Target, an archaeal bis(5'-nucleosyl)-tetraphosphatase (asymmetrical): MGREISAAAVVYYEKQFLLLKYELGHWEFVKGHVEEGESPKDTVMRELREETGITEAKLMDGFKETYDYFFKKEGETIYKKVYCFLIRSETEKVELSFEHVDYRWLPFEKAIEKATYKNAKTILRKAKKFLELKTK

Starting design, a 66-residue minibinder: EEPRDLVLELRLGDATAQMFAYPNDLQYEMVLTLGDHVFIASTPADDDAPDIYKEVLEVFVRENGQ

In silico complex, binder last:
């Protein structure tokens, strides 16, 4: 059984969440593989810059969520763990990389509806709850 | 608290892997239990899912058995 590690960014700007449309048609967070010598935190900040051009952003302390999934790749079962971070962007400007065909900034309810996978919906709910505790 | 359907249950000894489908989701959710050990993961909702869950259940029992 093979193993992969990825990091995903729940990016928000003024109470709106960023979702990207991938070439295969699904809507999901900024996400990428953790490279050798990187921490998941380093990965998520690199992927944010590479996929969206956003550099003026702050990783929110205290939000650390993960999810796990398995898939077949060339006959081998791969275990993937995804580390999710919450990131406040200082800008709404997005410059997509070639891997992505569209993006949306959406308020929570619309983001939940737009996200293709339950994993992303679950993480969005946790991010919303975390932000609500911070804003009082 | 989305509704879900149990679409498959696999057993190995006292351990169970349950696969759940959610409306409009392209993934199954697997819940593995053995005593008080619980592991939750997902997989693409495709023909490979049953074999994946069997393999994962075997690993789960090996790591948490005894």
């Amino acid at each position: 059984m093979g193993r992969e590690i990825s990091a995903a960014a729940v990016v928000y700007y003024e109470k709106q969440f960023l979702l990207l449309k991938y070439e295969l048609g699904h809507w999901e967070f900024v996400k990428g593989h953790v490279e050798e010598g990187e921490s998941p935190k380093d990965t998520v900040m690199r992927e944010l810059r590479e996929e969206t051009g956003i550099t003026e952003a702050k990783l929110m302390d205290g939000f650390k969520e993960t999810y796990d999934y398995f898939f077949k790749k060339e006959g081998e079962t791969i275990y993937k763990k995804v580390y999710c971070f919450l990131i406040r962007s200082e800008t709404e400007k997005v410059e997509l990389s070639f891997e992505h065909v569209d993006y949306r900034w959406l308020p929570f309810e619309k983001a939940i509806e737009k996200a293709t996978y339950k994993n992303a919906k679950t993480i969005l709910r946790k991010a919303k709850k975390f932000l609500e505790l911070k804003t009082k | 608290e989305e509704p879900r359907d149990l679409v498959l249950e696999l057993r190995l000894g006292d351990a169970t892997a349950q696969m759940f489908a959610y409306p409009n989701d392209l993934q199954y959710e697997m819940v593995l239990t053995l005593g008080d050990h619980v592991f939750i993961a997902s997989t693409p909702a495709d023909d490979d899912a049953p074999d994946i869950y069997k393999e994962v259940l075997e690993v789960f029992v090996r790591e948490n058995g005894q």

The site had two parts. In one, the binder's fourth strand paired with the target strand that carries Asp68, Phe70 and Lys72, while the binder's helix lay against Phe70, Lys72 and nearby Thr77. In the other, the binder's third strand and the loop before it met target Tyr117, Lys118 and Asn119, where a target loop runs into a helix. Binder Glu2 added a salt bridge to target Arg125. All structures and binding effects described here were computed rather than measured, and should be read as predictions.

Trial 1 made the change Pro44Gln, and scoring against the target placed its predicted binding below that of the working design, at this point the starting sequence. Pro44, on the binder's fourth strand, had rested against target Phe71. The variant could not be placed on the target with confidence, so the contacts of the glutamine were unknown. Proline offers a compact nonpolar ring and restrains the backbone, and a flexible polar side chain may have given up both benefits.

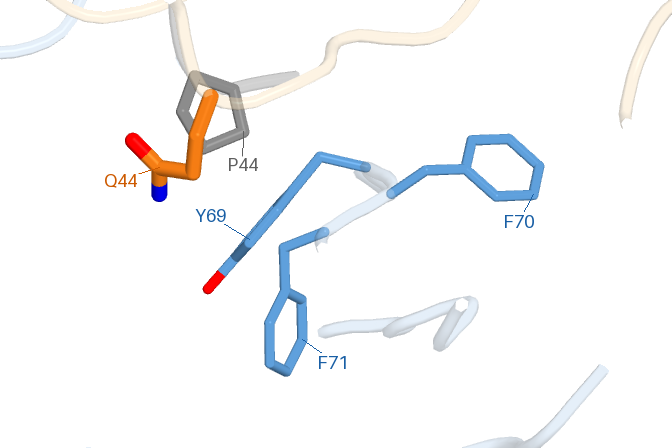
Pro44Gln beside target Tyr69, Phe70 and Phe71, with the old side chain in gray, the new one in orange and target residues in blue. In every panel, a dashed line is a polar contact in that particular model; the text counts only contacts that most of the models share.

In trial 2, the predicted affinity conferred by Ser42Asn trailed that of the working design. Binder Ser42 sat at the center of the strand pairing, with backbone hydrogen bonds to target Asp68 and Phe70 and a further hydrogen bond to target Asn119. No reliable complex emerged with asparagine. Although it can also form hydrogen bonds, it may have been too large to fit where the two backbones met.

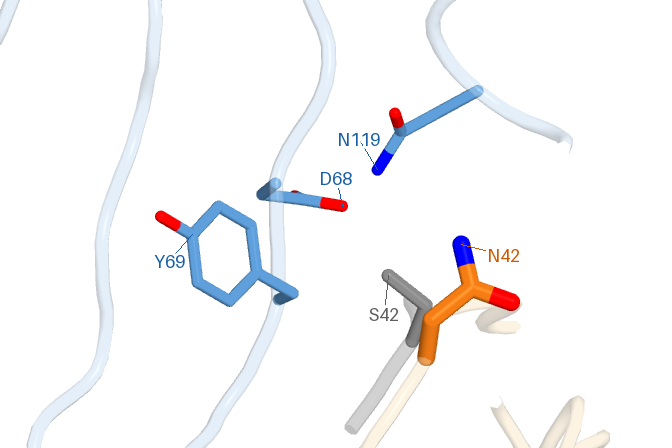
Ser42Asn with target Asp68, Tyr69 and Asn119.

The Phe39Asp form of the binder, in trial 3, was predicted to grip the target far less tightly. Phe39, on the fourth strand, had lain against target Asp68 and Phe70, and the variant had no dependable bound model. Aspartate probably cost twice over, removing an aromatic partner for Phe70 and bringing a negative charge near that of Asp68.

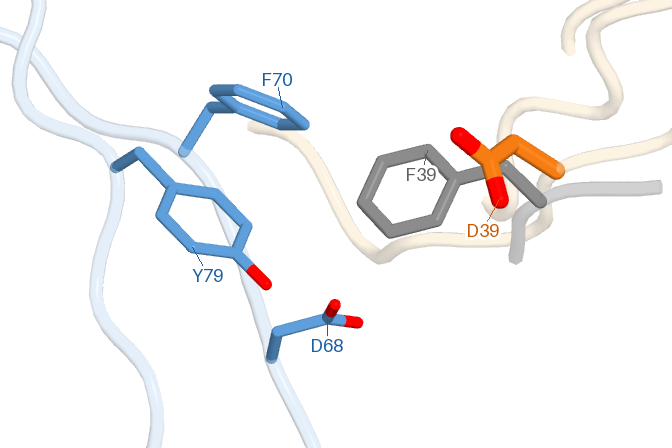
Phe39Asp with target Asp68, Phe70 and Tyr79.

Trial 4 predicted that, should the binder carry Ala41Val, its affinity would fall. The methyl group of Ala41, also on the fourth strand, had been tucked against target Asp68 and Phe70. How the valine variant would sit remained uncertain. Valine generally suits a strand, so the likelier difficulty was a lack of room for its branched side chain.

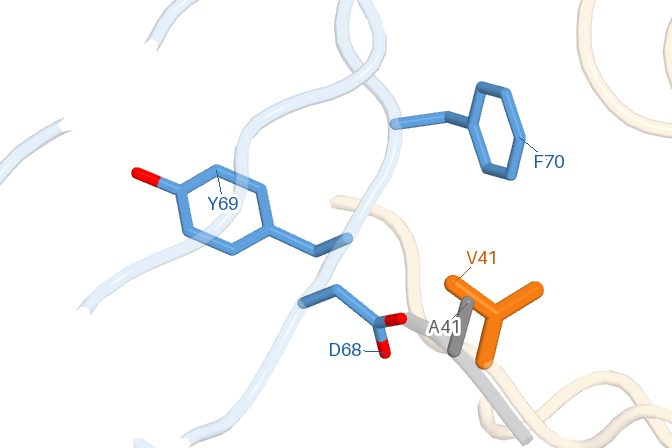
Ala41Val with target Asp68, Tyr69 and Phe70.

The trial 5 mutant, Asp48Leu, was classed as affinity-neutral in the prediction and was not kept. In the binder's helix, aspartate and leucine both leaned on target Lys72, and in the variant binder Ser42 also touched target Tyr69. Losing a negative charge beside a lysine had no evident cost, which suggested that this contact owed little to charge.

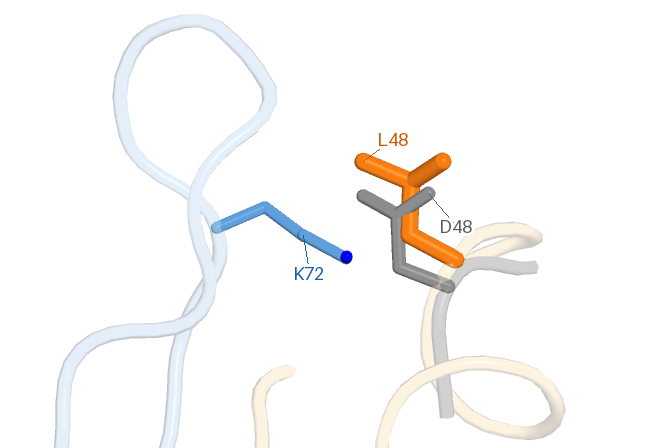
Asp48Leu with target Lys72.

Scoring of Tyr22Glu in trial 6 put its predicted binding below that of the working design. Tyr22, in the binder loop before the third strand, had packed against target Lys118. Glutamate might in principle pair with a lysine, but the modeling gave no trustworthy arrangement to support that. An aromatic ring can cover lysine's long hydrocarbon stem, and that cover may have been worth more than an added charge.

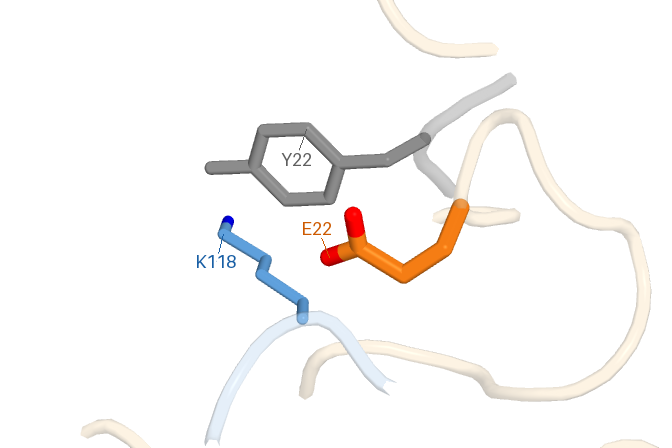
Tyr22Glu with target Lys118.

In trial 7, the computed affinity with Glu55Gly fell short of the working design's. From the binder's helix, Glu55 had touched target Met1 and Thr77, hydrogen-bonded to Thr77 and formed a salt bridge with target Lys72. The variant's position on the target was unresolved. Glycine has no side chain to make such contacts and also tends to loosen a helix, so either effect could have contributed.

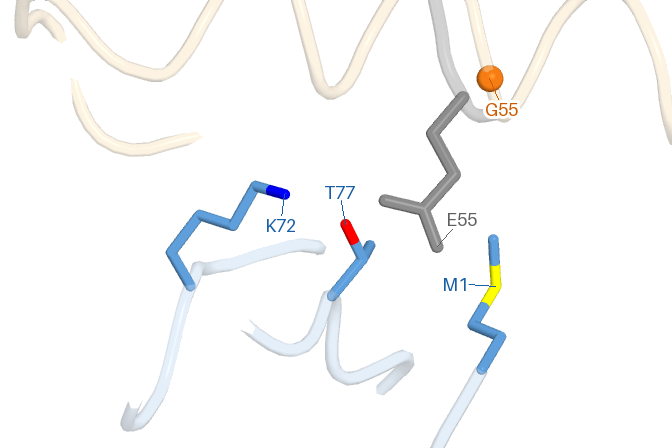
Glu55Gly with target Met1, Lys72 and Thr77.

The Tyr22Val form, in trial 8, was expected to hold the target less tightly than the working design. No convincing complex showed whether valine could replace the binder tyrosine against target Lys118. Since a charged and a small nonpolar replacement had both fared worse, the reach or flat face of the ring seemed to be what suited this loop position.

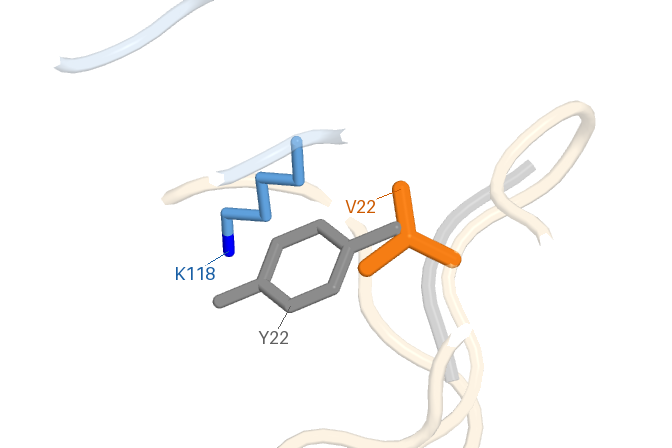
Tyr22Val with target Lys118.

Were the binder to carry Asp25Asn, the change in trial 9, its affinity was predicted to drop. Asp25, in the same binder loop, had lain against target Lys118 and hydrogen-bonded to its backbone. The variant yielded no firm binding geometry. Asparagine is nearly the same size but neutral, so the charge probably mattered, perhaps because a carboxylate is a good partner for the backbone NH groups exposed at the start of a helix.

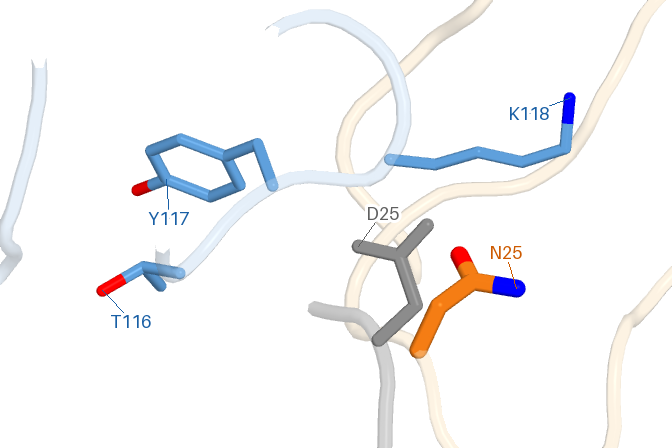
Asp25Asn with target Thr116, Tyr117 and Lys118.

For the trial 10 mutant, Asn24Thr, the computed classification was affinity-reducing. Binder Asn24 had only grazed target Thr116, and the variant could not be positioned reliably, so the contacts did not explain the loss. One possibility was an effect on the shape of the binder loop, since asparagine adopts turn conformations that are difficult for the branched threonine.

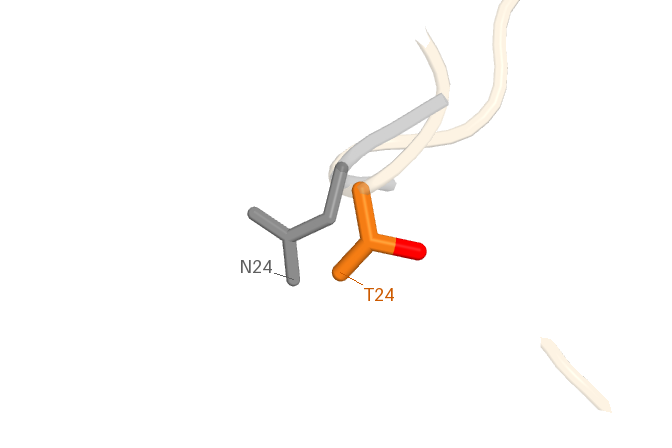
Asn24Thr, with no target residue close enough to be drawn.

In trial 11, scoring placed Ser42Lys far below the working design in predicted binding. Serine's hydrogen bonds to target Asp68, Phe70 and Asn119 gave way to a model too uncertain to interpret. A long side chain probably crowded the paired strands, and its positive charge may have been unwelcome near target Lys118. Together with the asparagine result, this pointed to a need for a small residue at binder position 42.

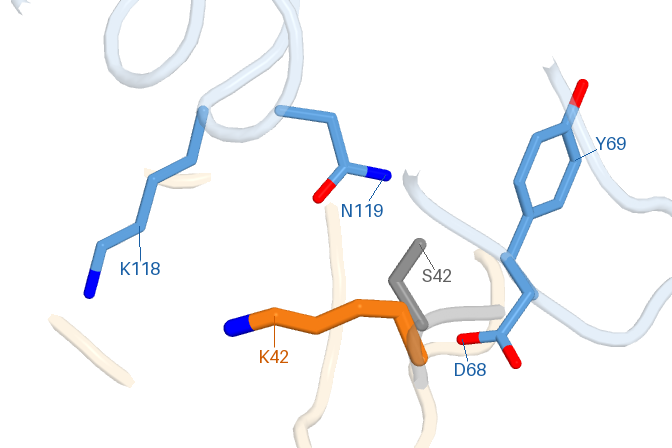
Ser42Lys with target Asp68, Tyr69, Lys118 and Asn119.

The modeled affinity conferred by Ala41Ile, in trial 12, trailed the working design's by a wide margin. Where the binder's alanine had fitted against target Asp68 and Phe70, isoleucine produced no credible bound arrangement. The penalty had grown from valine to the larger isoleucine, as would be expected if there were room for little more than a methyl group.

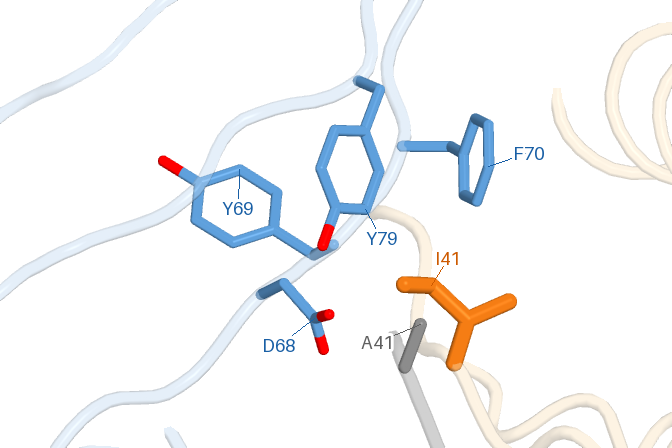
Ala41Ile with target Asp68, Tyr69, Phe70 and Tyr79.

The Tyr53Phe form, in trial 13, was predicted to grip the target more tightly, and it became the working design. Neither residue at this position in the binder's helix kept a consistent contact with the target. Elsewhere, binder Leu26 lost its packing against target Tyr117, so the contacts did not account for the gain. Removing the hydroxyl may have helped the helix settle within the binder's own fold.

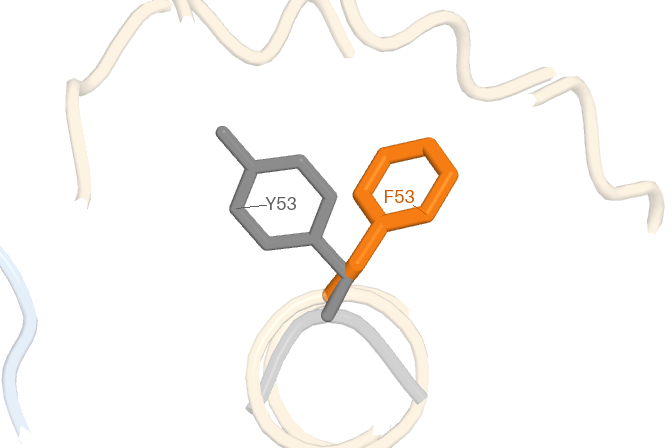
Tyr53Phe, with no target residue near enough to be shown.

Trial 14 predicted that, should the binder also carry Leu26Pro, its affinity would rise, and the change joined Tyr53Phe in the working design. Leu26, in the loop just before the third strand, had by then only brushed target Tyr117. Proline sat against both Thr116 and Tyr117 of the target. Its ring appeared to fit this target loop more closely, and its restricted backbone may have held the binder loop in a suitable shape.

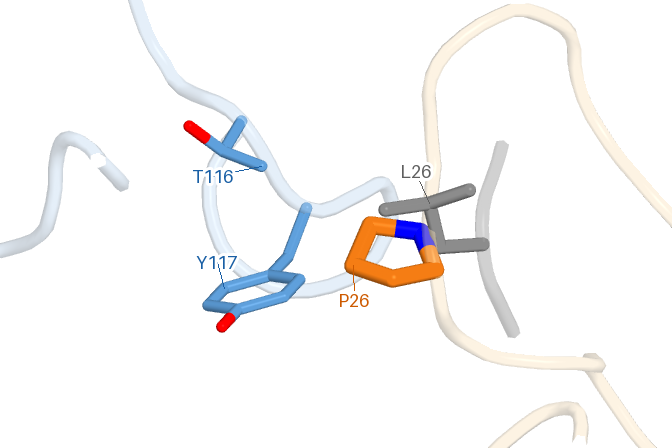
Leu26Pro with target Thr116 and Tyr117.

The trial 15 mutant, Thr43Val, came out as affinity-neutral in the modeling, and the working design retained threonine. On the binder's fourth strand, Thr43 had hydrogen-bonded to the backbone of target Phe70. Valine made only glancing contact with target Tyr69 and Phe70, while binder Ser42 gained packing against Tyr69. Either the hydrogen bond contributed little, or valine's similar shape and the new packing made up for it.

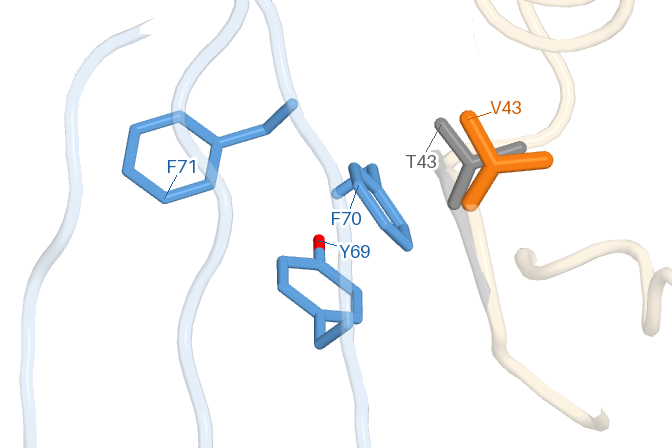
Thr43Val with target Tyr69, Phe70 and Phe71.

Scoring of Asp48Gln in trial 16 left its predicted binding level with the working design, and the change was not adopted. Glutamine rested on target Lys72 just as aspartate had. Acidic, nonpolar and neutral polar side chains had now performed alike at this binder helix position, which suggested that the contact was undemanding in its chemistry.

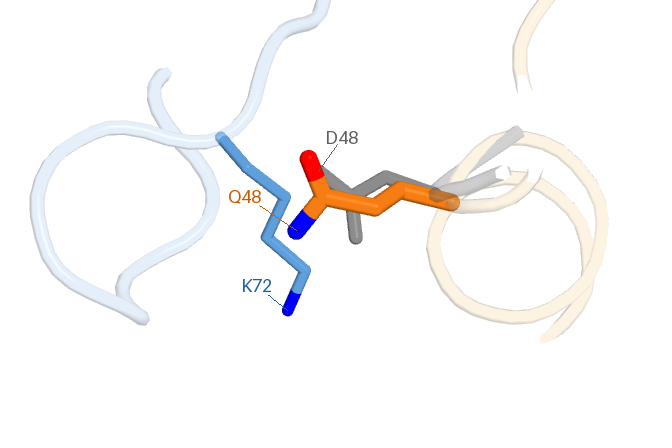
Asp48Gln with target Lys72.

In trial 17, the predicted affinity with Glu29Arg lagged far behind that of the working design. Glu29, on the binder's third strand, had formed a salt bridge with target Lys118. Arginine still lay against that lysine but brought a positive charge close to it. Replacing attraction with repulsion was the likely cause, and the packing was apparently too little to compensate.

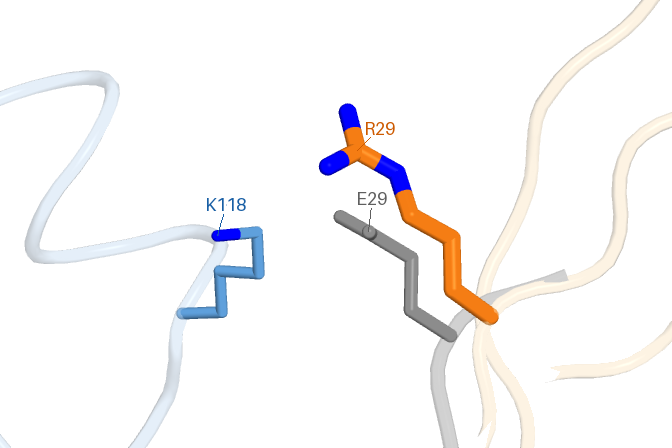
Glu29Arg with target Lys118.

The Pro26Ala form, in trial 18, was computed to hold the target far less tightly than the working design. Alanine kept the contact with target Tyr117 but lost the one with Thr116. Other packing disappeared too: binder Tyr22 against target Lys118, binder Gln27 against target Tyr69, and binder Phe39 against target Asp68. In exchange, binder Asp25 gained packing against Lys118, and Gln27 a hydrogen bond to the backbone of target Asn119. Such widespread shifts suggested that proline helped set the position of the binder beyond its own contacts.

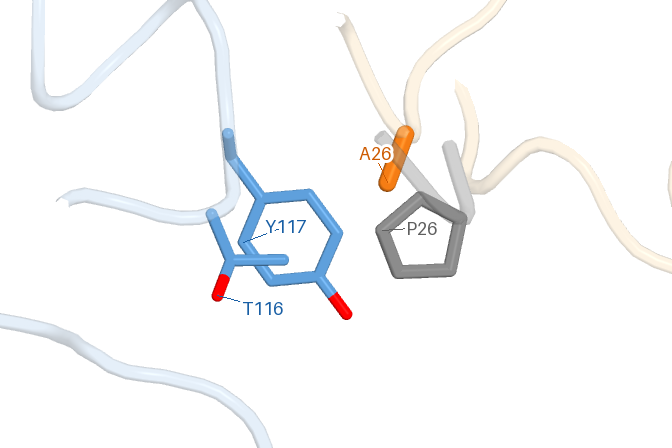
Pro26Ala with target Thr116 and Tyr117.

Were the binder to carry Gln27Met, as in trial 19, its affinity was expected to fall steeply. Gln27, on the third strand, had lain against target Tyr69 and Tyr117 and hydrogen-bonded to target Asn119, linking the two parts of the site. Methionine kept contact with both tyrosines but lacked the hydrogen bond, and binder Pro44 lost its packing against Tyr69. The polar amide therefore seemed to supply something that a nonpolar side chain of similar length could not.

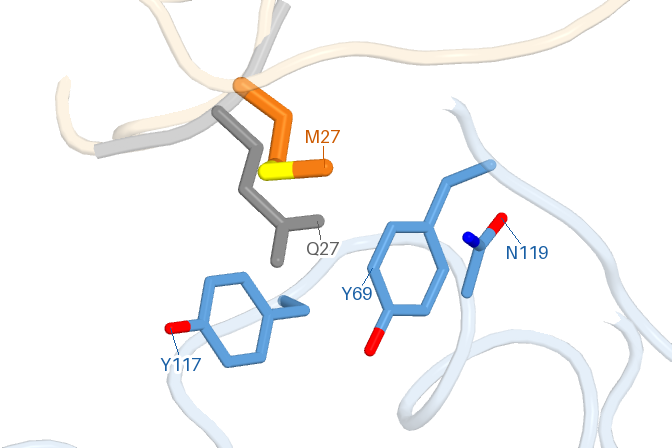
Gln27Met with target Tyr69, Tyr117 and Asn119.

The best design overall carried Tyr53Phe and Leu26Pro. It was predicted to bind far better than the starting design, and its interface was modeled with confidence.

Final design: EEPRDLVLELRLGDATAQMFAYPNDPQYEMVLTLGDHVFIASTPADDDAPDIFKEVLEVFVRENGQ

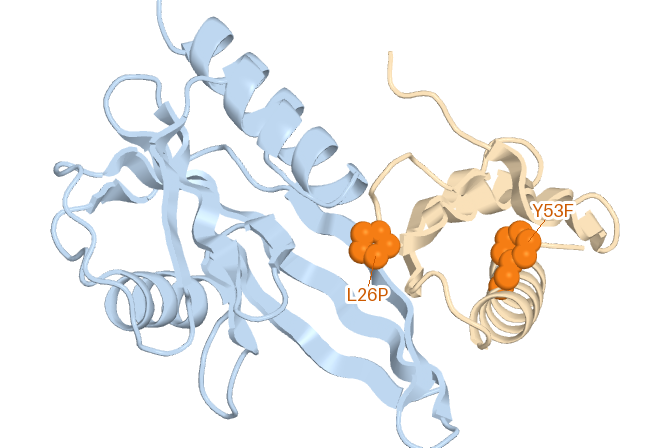
The whole final complex, with the target in pale blue, the binder in pale orange and the side chains that differ from the start as orange spheres.

Along the target strand, the predictions favored a binder strand that paired with the backbone of Asp68 and Phe70, using small residues at binder positions 41 and 42 (alanine and serine), flanked by aromatic Phe39 and rigid Pro44. From the binder's helix they favored Glu55 over glycine beside target Met1 and Thr77, and phenylalanine over tyrosine at position 53, although it made no lasting target contact. Binder Ile52 and Val56 covered target Phe70 but were never varied, while binder positions 43 and 48 tolerated the replacements tried without benefit.

Around target Thr116 to Asn119, the predictions favored proline at binder position 26 against Thr116 and Tyr117, a hydrogen-bonding glutamine at 27 for Asn119, and asparagine retained at 24. Target Lys118 was best met by the binder's Tyr22 for packing, Asp25 for its backbone and Glu29 for its charge. The changes to avoid, on these predictions, were added bulk at binder positions 41 and 42, an acid in place of the ring at 39, a positive charge at 29, and the loss of either the proline at 26 or the amide at 27.